# Fitting a minibinder to a CpXC domain-containing protein

The surface this minibinder covers belongs to a CpXC domain-containing protein from Actinomycetes. It spans a helix bearing leucine, alanine and threonine, neighbouring strands with aromatic and charged side chains, and several loops.

Target sequence: MTEFGCARCSGEDALTALAFCTTRLNKTHRLVERSHFSISLRRCPECGQSFAAIFTEFVDTSGGEDAQYFDFVPLTTAEVSTLAAQGARIDLAELGALGSVRRRLSSSWPTGGEKEIAWRTDSLSVREGH

Starting binder, 77 residues: SLAIFEKLIEEKNDGRFIRMVDEIVDFLQEKYDDEDDPDLKELYELLEKVPQVPRKDLKDHFKKIMALFEKVEKKAQ

Predicted complex (target, then binder):
């Protein structure tokens, strides 16, 4: 059984891990860069663990409480190579499947809702936002 | 510019903060390679705290971030 990451990028406390992952990971590839949707590959400078960093935003035209979702899916070296080769044509369903079969770092802030930061192992549906 | 971010903070208190952290970090990682600059170090520490900052305090927290960001940019010129 292969563990992902180190105590900083993948530690038990999701809030601490998120603080590190949003500020300290090195962006190695920019696969999708749109106004409300981005996918990048990032790497922990401490241990070398790679992640797919997935940001989705839904604009709230009525109240200015845009919904934001940020997920970091840990990746093997082979998975990094596969996703990097796909580039901007990355298969969103395939990426979601990767995030659904392993522990991922999730930041969810829905319109009108509470911010939730947790390690999750449930299904990930990758949406492009608007 | 700093004024544009301040106006966005006033108008959309919650919806842009995670995006703004990501954009600022992206800029810092591209522009500043490896430094012992205490202002840059403090800037990263303020950015790291954003997930922990209550919604009511985010505006003031980002004002601190932007002031320090401006200071760092001036030193790099």
């Amino acid at each position: 059984m292969t563990e992902f990451g180190c105590a900083r990028c993948s530690g038990e406390d999701a809030l601490t891990a998120l603080a590190f992952c949003t500020t300290r990971l090195n962006k190695t590839h920019r696969l999708v860069e749109r106004s409300h949707f981005s996918i990048s590959l990032r790497r922990c400078p401490e241990c070398g663990q790679s992640f797919a960093a997935i940001f989705t935003e839904f604009v709230d035209t009525s109240g200015g409480e845009d919904a934001q979702y940020f997920d970091f899916v840990p990746l093997t070296t082979a998975e990094v190579s596969t996703l990097a080769a796909q580039g901007a044509r990355i298969d969103l369903a395939e990426l979601g499947a990767l995030g659904s079969v392993r522990r991922r770092l999730s930041s969810s802030w829905p319109t009108g809702g509470e911010k939730e930061i947790a390690w999750r192992t449930d299904s990930l549906s990758v949406r492009e936002g608007h | 510019s700093l004024a544009i971010f301040e106006k966005l903070i006033e108008e959309k208190n919650d919806g842009r903060f995670i995006r703004m952290v990501d954009e600022i970090v992206d800029f810092l990682q591209e522009k500043y390679d490896d430094e012992d600059d205490p202002d840059l170090k403090e800037l990263y520490e303020l950015l790291e705290k954003v997930p922990q900052v209550p919604r009511k305090d985010l505006k003031d927290h980002f004002k601190k971030i932007m002031a320090l960001f401006e200071k760092v940019e001036k030193k790099a010129q």

Every structure and binding effect here is computed, and none is measured. Each variant is built on the reference, the best design so far, and compared with it. Residues belong to the binder unless assigned to the target.

## Isoleucine 18 to valine

Q: Does trimming one carbon from a side chain in helix 2 matter?

A: The variant is predicted to bind more tightly and becomes the reference. Both side chains rest against target Phe70, so the contacts alone do not explain the gain.

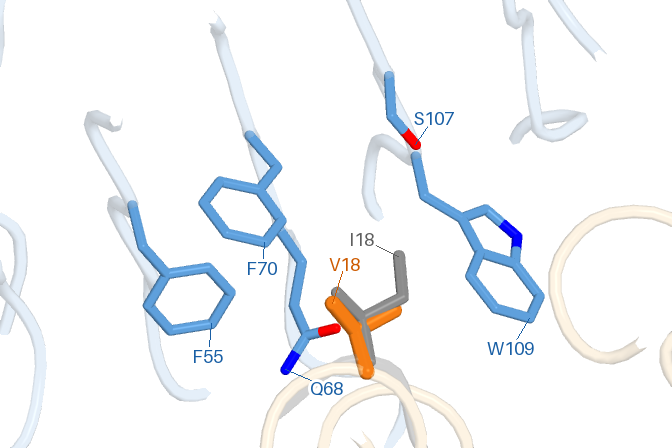
Isoleucine 18 (old, gray) to valine (new, orange), with target residues including Phe55, Phe70 and Trp109 in blue. Throughout, dashed lines are the polar contacts of just the one model drawn; the discussion ignores those that don't recur across predictions.

## Arginine 19 to asparagine, aspartate 26 to threonine, glutamate 48 to serine

Q: What if three charged residues in helices 2 and 3 become neutral?

A: A far weaker binder is expected, with no reliable placement on the target. In the reference, Arg19 hydrogen-bonds to the backbone of target Ser35, Asp26 pairs with target Lys27 and Arg30, and Glu48 with target Arg24. Losing those salt bridges may be responsible, though no substitution is isolated.

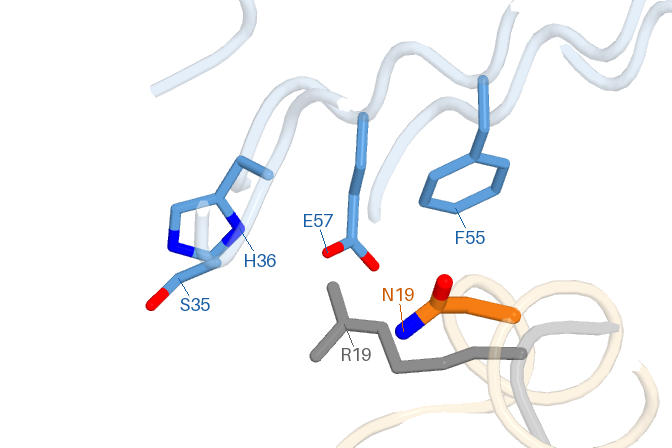
Arginine 19 to asparagine, with target Ser35, His36, Phe55 and Glu57.

## Glutamate 48 to arginine

Q: What does reversing a charge in helix 3 do?

A: The design is predicted to bind much more weakly, and its position is uncertain. Glu48 lies against target Ala19 and Thr23 while pairing with target Arg24, which would probably repel an arginine.

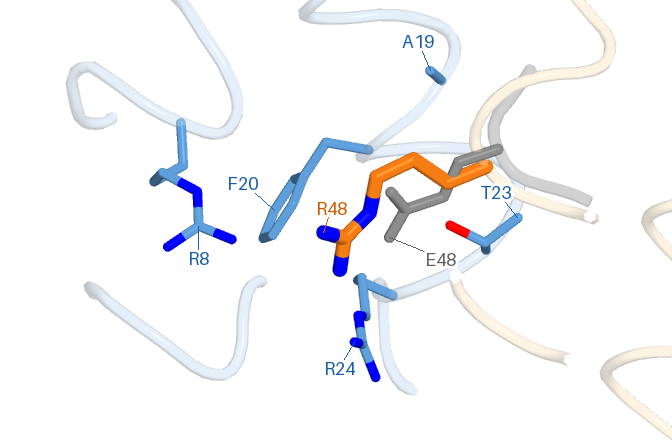
Glutamate 48 to arginine, with target Ala19, Thr23 and Arg24.

## Valine 25 to glutamine, tyrosine 44 to leucine, leucine 47 to histidine

Q: How do helices 2 and 3 respond to this reshuffling of polar and nonpolar groups?

A: The variant is expected to be a much weaker binder and cannot be placed confidently. Val25 ordinarily sits against target Thr23, which Leu47 grazes, and Tyr44 leans on target Arg24. The substitutions may together spoil this packing.

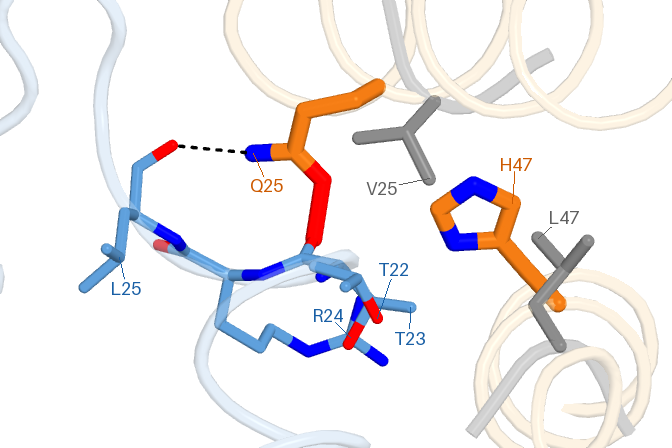
Valine 25 to glutamine and leucine 47 to histidine, with target Thr22, Thr23 and Arg24.

## Glycine 15 to valine, glutamine 52 to glutamate

Q: What follows from adding a branched side chain to helix 2 and an acid to helix 3?

A: This pair is predicted to bind more weakly. Gly15's backbone hydrogen bond to target Gln68 gives way to valine packing against target Trp109. Position 52 leaves target Leu15 and only brushes target Thr16. The binder shifts, gaining some contacts but losing the salt bridge from Asp22 to target Lys27.

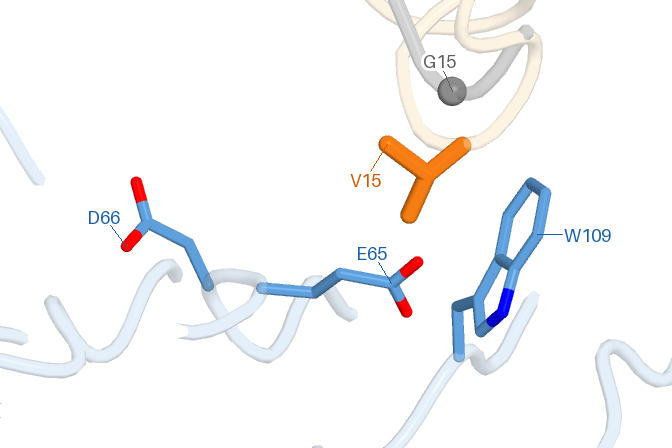
Glycine 15 to valine, the old binder overlaid on the new pose, with target Glu65, Asp66 and Trp109.

## Aspartate 22 to tryptophan, tyrosine 44 to tryptophan, leucine 47 to asparagine

Q: What do two large rings and an amide bring to helices 2 and 3?

A: They are expected to make a far weaker binder. Trp22 contacts target Arg42, Ala53 and Phe70 but cannot form the aspartate's salt bridges to target Lys27 and Arg42. Asp26 also loses target Arg30, while positions 44 and 47 keep their partners. Added packing seems a poor exchange for charge pairing here.

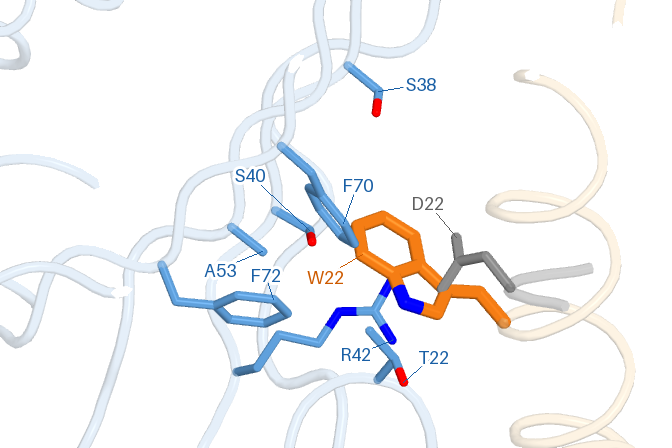
Aspartate 22 to tryptophan, with target Arg42, Ala53 and Phe70.

## Glutamate 48 to isoleucine, glutamine 52 to methionine

Q: What if helix 3 becomes more hydrophobic?

A: The variant is predicted to bind far more weakly, with no dependable pose. Nonpolar groups might seem suited to target Leu15 and Ala19, which Gln52 and Glu48 respectively touch. However, isoleucine cannot form a salt bridge with target Arg24, a possible cause.

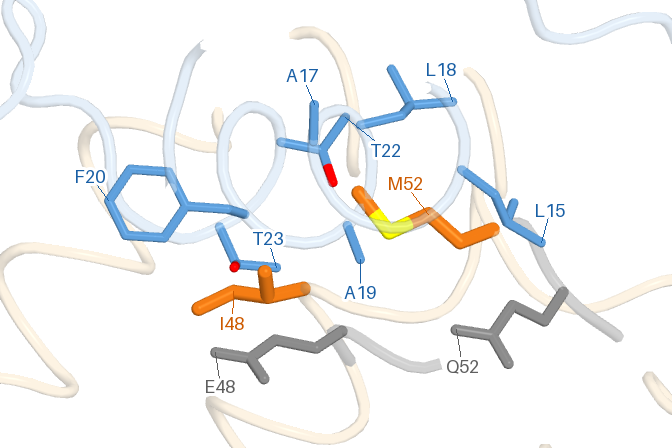
Glutamate 48 to isoleucine and glutamine 52 to methionine, overlaid on the earlier pose, with target Leu15, Ala19 and Thr23.

## Lysine 12 to arginine, aspartate 14 to glycine

Q: What comes of exchanging a basic loop residue and removing an acid from helix 2?

A: A stronger binder is expected, and both substitutions join the reference. Arg12 brushes target Gly63 and Gly64, whereas lysine has no steady partner. Position 14 trades glancing contact with target Gly64 and Trp109 for target Gln68. Arg16 loses salt bridges to target Glu57 and Asp66, so the contacts leave the gain unexplained.

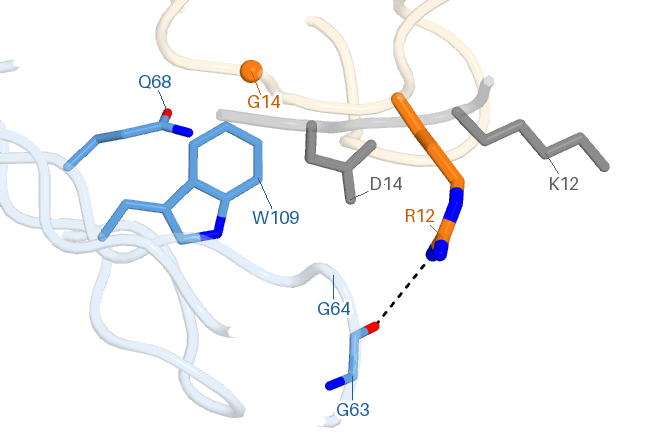
Aspartate 14 to glycine and lysine 12 to arginine, with target Gly63, Gly64, Gln68 and Trp109.

## Glycine 15 to methionine, arginine 19 to tyrosine, glutamate 48 to alanine

Q: How do bulky neutral groups in helix 2 combine with a small one in helix 3?

A: The combination is predicted to bind much more weakly. Met15, like glycine, makes only light contact. Tyr19 meets target Phe55 in place of arginine's hydrogen bonds to the target backbone at Arg34 and Ser35. Ala48 keeps target Ala19 but loses target Thr23 and Arg24, and the binder moves. Any of these changes could contribute.

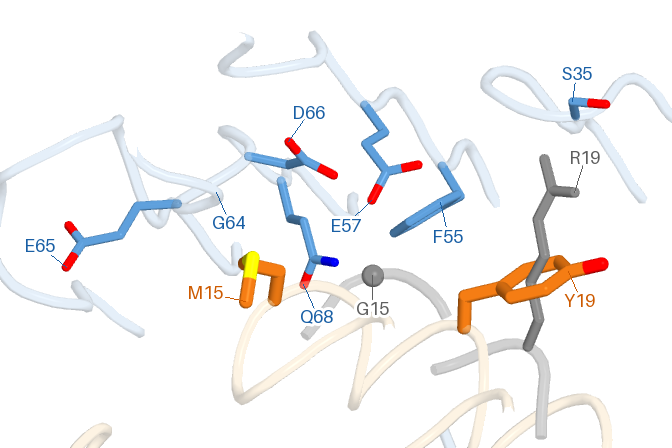
Arginine 19 to tyrosine and glycine 15 to methionine, with target Ser35, Phe55 and Gln68.

## Arginine 19 to leucine, aspartate 26 to glutamine, proline 51 to glutamine

Q: What if helix 2 sheds two charges and helix 3 a proline?

A: The result is expected to be a weaker binder. Leu19 replaces hydrogen bonding with packing against target Ser38 and Phe55. Gln51 keeps proline's contacts with target Leu18 and Lys115 and adds target Thr22. Gln26 loses the salt bridges to target Lys27 and Arg30, plausibly part of the cost.

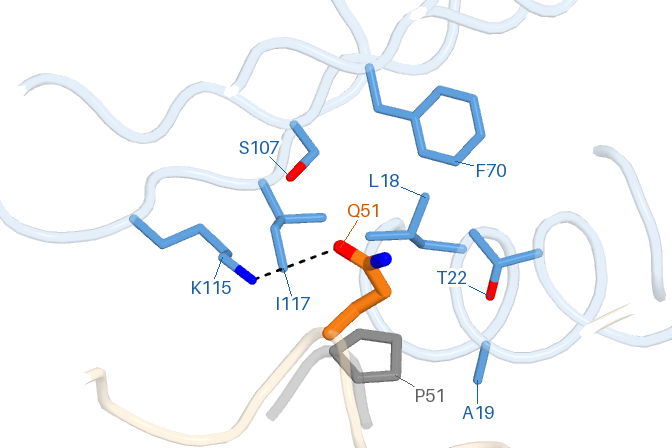
Proline 51 to glutamine, with target Leu18, Thr22 and Lys115.

## Aspartate 26 to glutamate, proline 51 to valine, glutamine 52 to threonine

Q: How does a longer acid in helix 2 fare alongside two branched residues in helix 3?

A: This variant is predicted to bind more tightly and becomes the reference. Glu26 preserves the salt bridges to target Lys27 and Arg30, and Thr52 stays against target Leu15. Val51 retains proline's contacts and adds target Leu15 and Ala19, although Arg19 loses its bond to target Ser35. Fuller coverage of the nonpolar helix face may help, but the three substitutions share the credit.

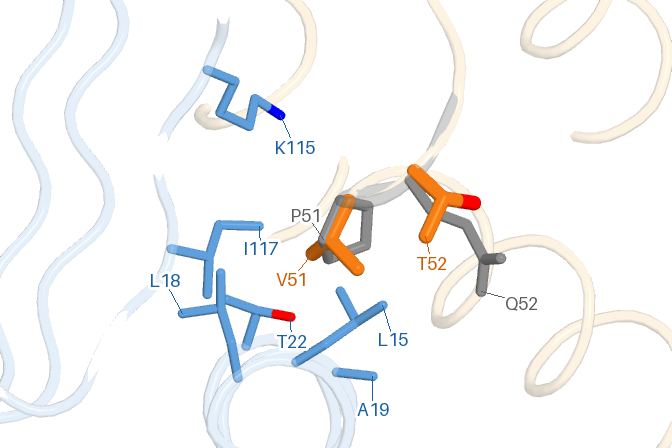
Proline 51 to valine and glutamine 52 to threonine, with target Leu15, Leu18 and Ala19.

## Glycine 15 to leucine, arginine 55 to histidine

Q: What happens when helix 2 gains bulk and a helix 4 side chain shortens?

A: A much weaker binder is expected. Where glycine merely skims the surface, Leu15 presses against target Gln68, Ser107, Ser108 and Trp109. His55 loses arginine's hold on target Glu65 and Trp109. The binder shifts, perhaps to accommodate leucine, and Val51 loses its backbone hydrogen bond to target Lys115.

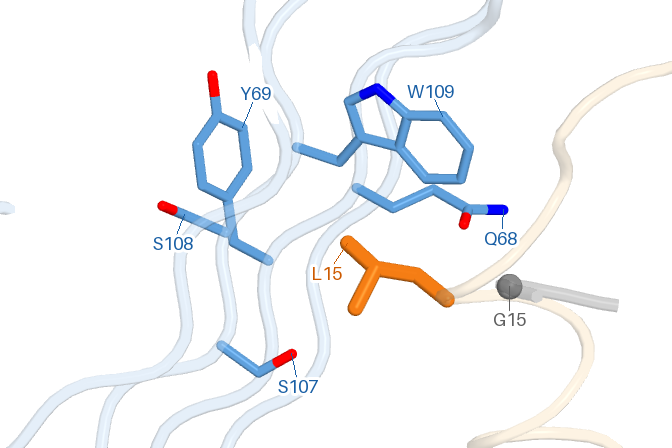
Glycine 15 to leucine, the old binder overlaid on the new pose, with target Gln68, Ser107 and Trp109.

## Arginine 19 to glutamate

Q: What does a charge reversal do in helix 2?

A: The variant is predicted to bind far more weakly. Arg19 has no steady partner in this reference, whereas Glu19 hydrogen-bonds to target Ser38 and touches target Phe55. Yet the binder shifts, separating Val18 from target Phe55 and Glu26 from target Lys27. Those losses may outweigh the new contacts.

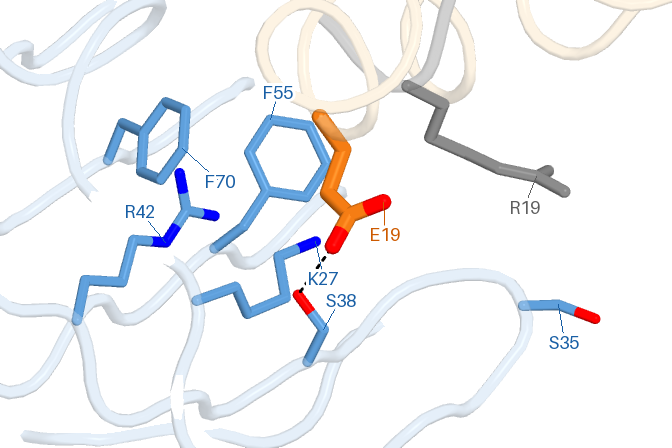
Arginine 19 to glutamate, with target Lys27, Ser38 and Phe55.

## Valine 21 to phenylalanine

Q: Does an aromatic ring here in helix 2 make a difference?

A: The design is predicted to bind about as tightly as before, so the reference keeps valine. Val21 grazes target Thr22, while Phe21 settles against target Thr22 and Thr23. Losses elsewhere, including Val18's contact with target Phe70, may cancel the benefit.

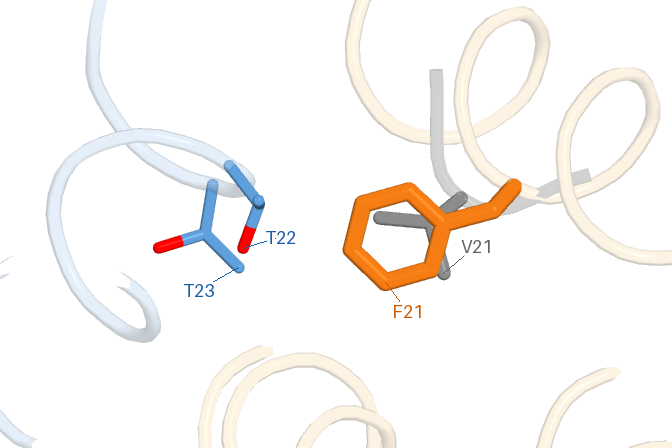
Valine 21 to phenylalanine, with target Thr22 and Thr23.

## Valine 51 to isoleucine

Q: What does one extra carbon do in helix 3?

A: It is expected to give a far weaker binder. Both residues touch target Leu15, Leu18 and Ala19 and make the backbone hydrogen bond to target Lys115. These contacts do not account for the drop.

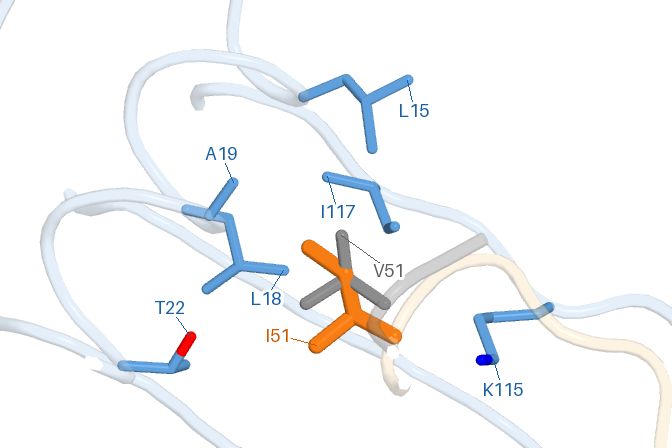
Valine 51 to isoleucine, with target Leu15, Leu18, Ala19 and Lys115.

## Valine 53 to alanine

Q: What about a smaller side chain in the loop after helix 3?

A: This variant is predicted to bind much more weakly. Val53 lightly touches target Trp109, whereas Ala53 makes a backbone hydrogen bond to target Lys115. Phe17 gains contacts, but Val51 loses packing against target Ala19, as does Glu26 against target Lys27. Valine may help by holding the binder's shape.

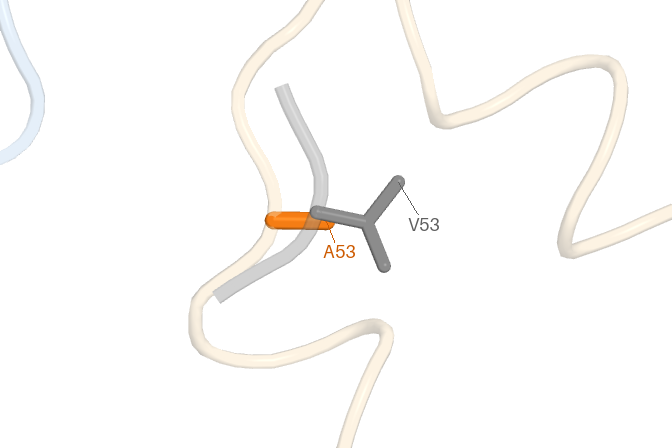
Close-up of valine 53 to alanine.

## What this target wants from a binder

The best design combines lysine 12 to arginine, aspartate 14 to glycine, isoleucine 18 to valine, aspartate 26 to glutamate, proline 51 to valine and glutamine 52 to threonine. It is predicted to bind far more tightly than the start, with a confidently modelled interface.

Final sequence: SLAIFEKLIEERNGGRFVRMVDEIVEFLQEKYDDEDDPDLKELYELLEKVVTVPRKDLKDHFKKIMALFEKVEKKAQ

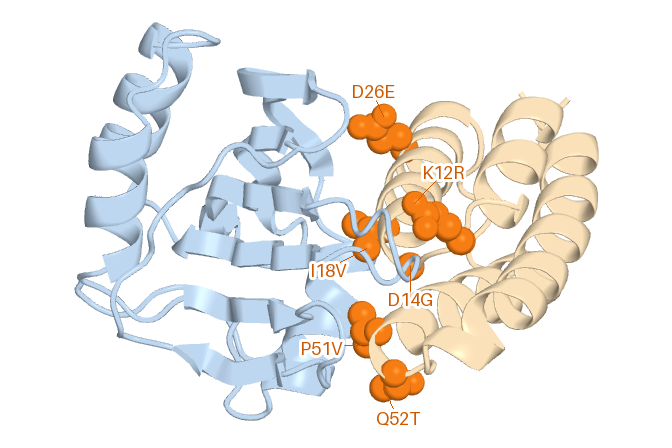
The final complex, with the target pale blue, the binder pale orange and side chains that differ from the start as orange spheres.

The predictions favor acids facing the target's basic patch: Asp22 for target Arg42, and Glu26 for target Lys27 and Arg30. They also favor Glu48, beside target Ala19 and Thr23, although its salt bridge to target Arg24 appears only in earlier references.

Compact side chains suit the nonpolar surfaces: Val18 against target Phe55 and Phe70, and Val25, Val51 and Thr52 along the target helix. Tyr44 covers target Thr23 and Arg24, while Arg55 and Leu58 meet target Trp109. Hydrogen bonds join Gln29 to the backbone of target Leu25, and the Val51 backbone to target Lys115.

The predictions argue against reversing the charge at 19 or 48, and against isoleucine at 51 or alanine at 53. Neutralizing the interface acids or enlarging Gly15 also looks unfavorable, though that evidence comes only from combined substitutions.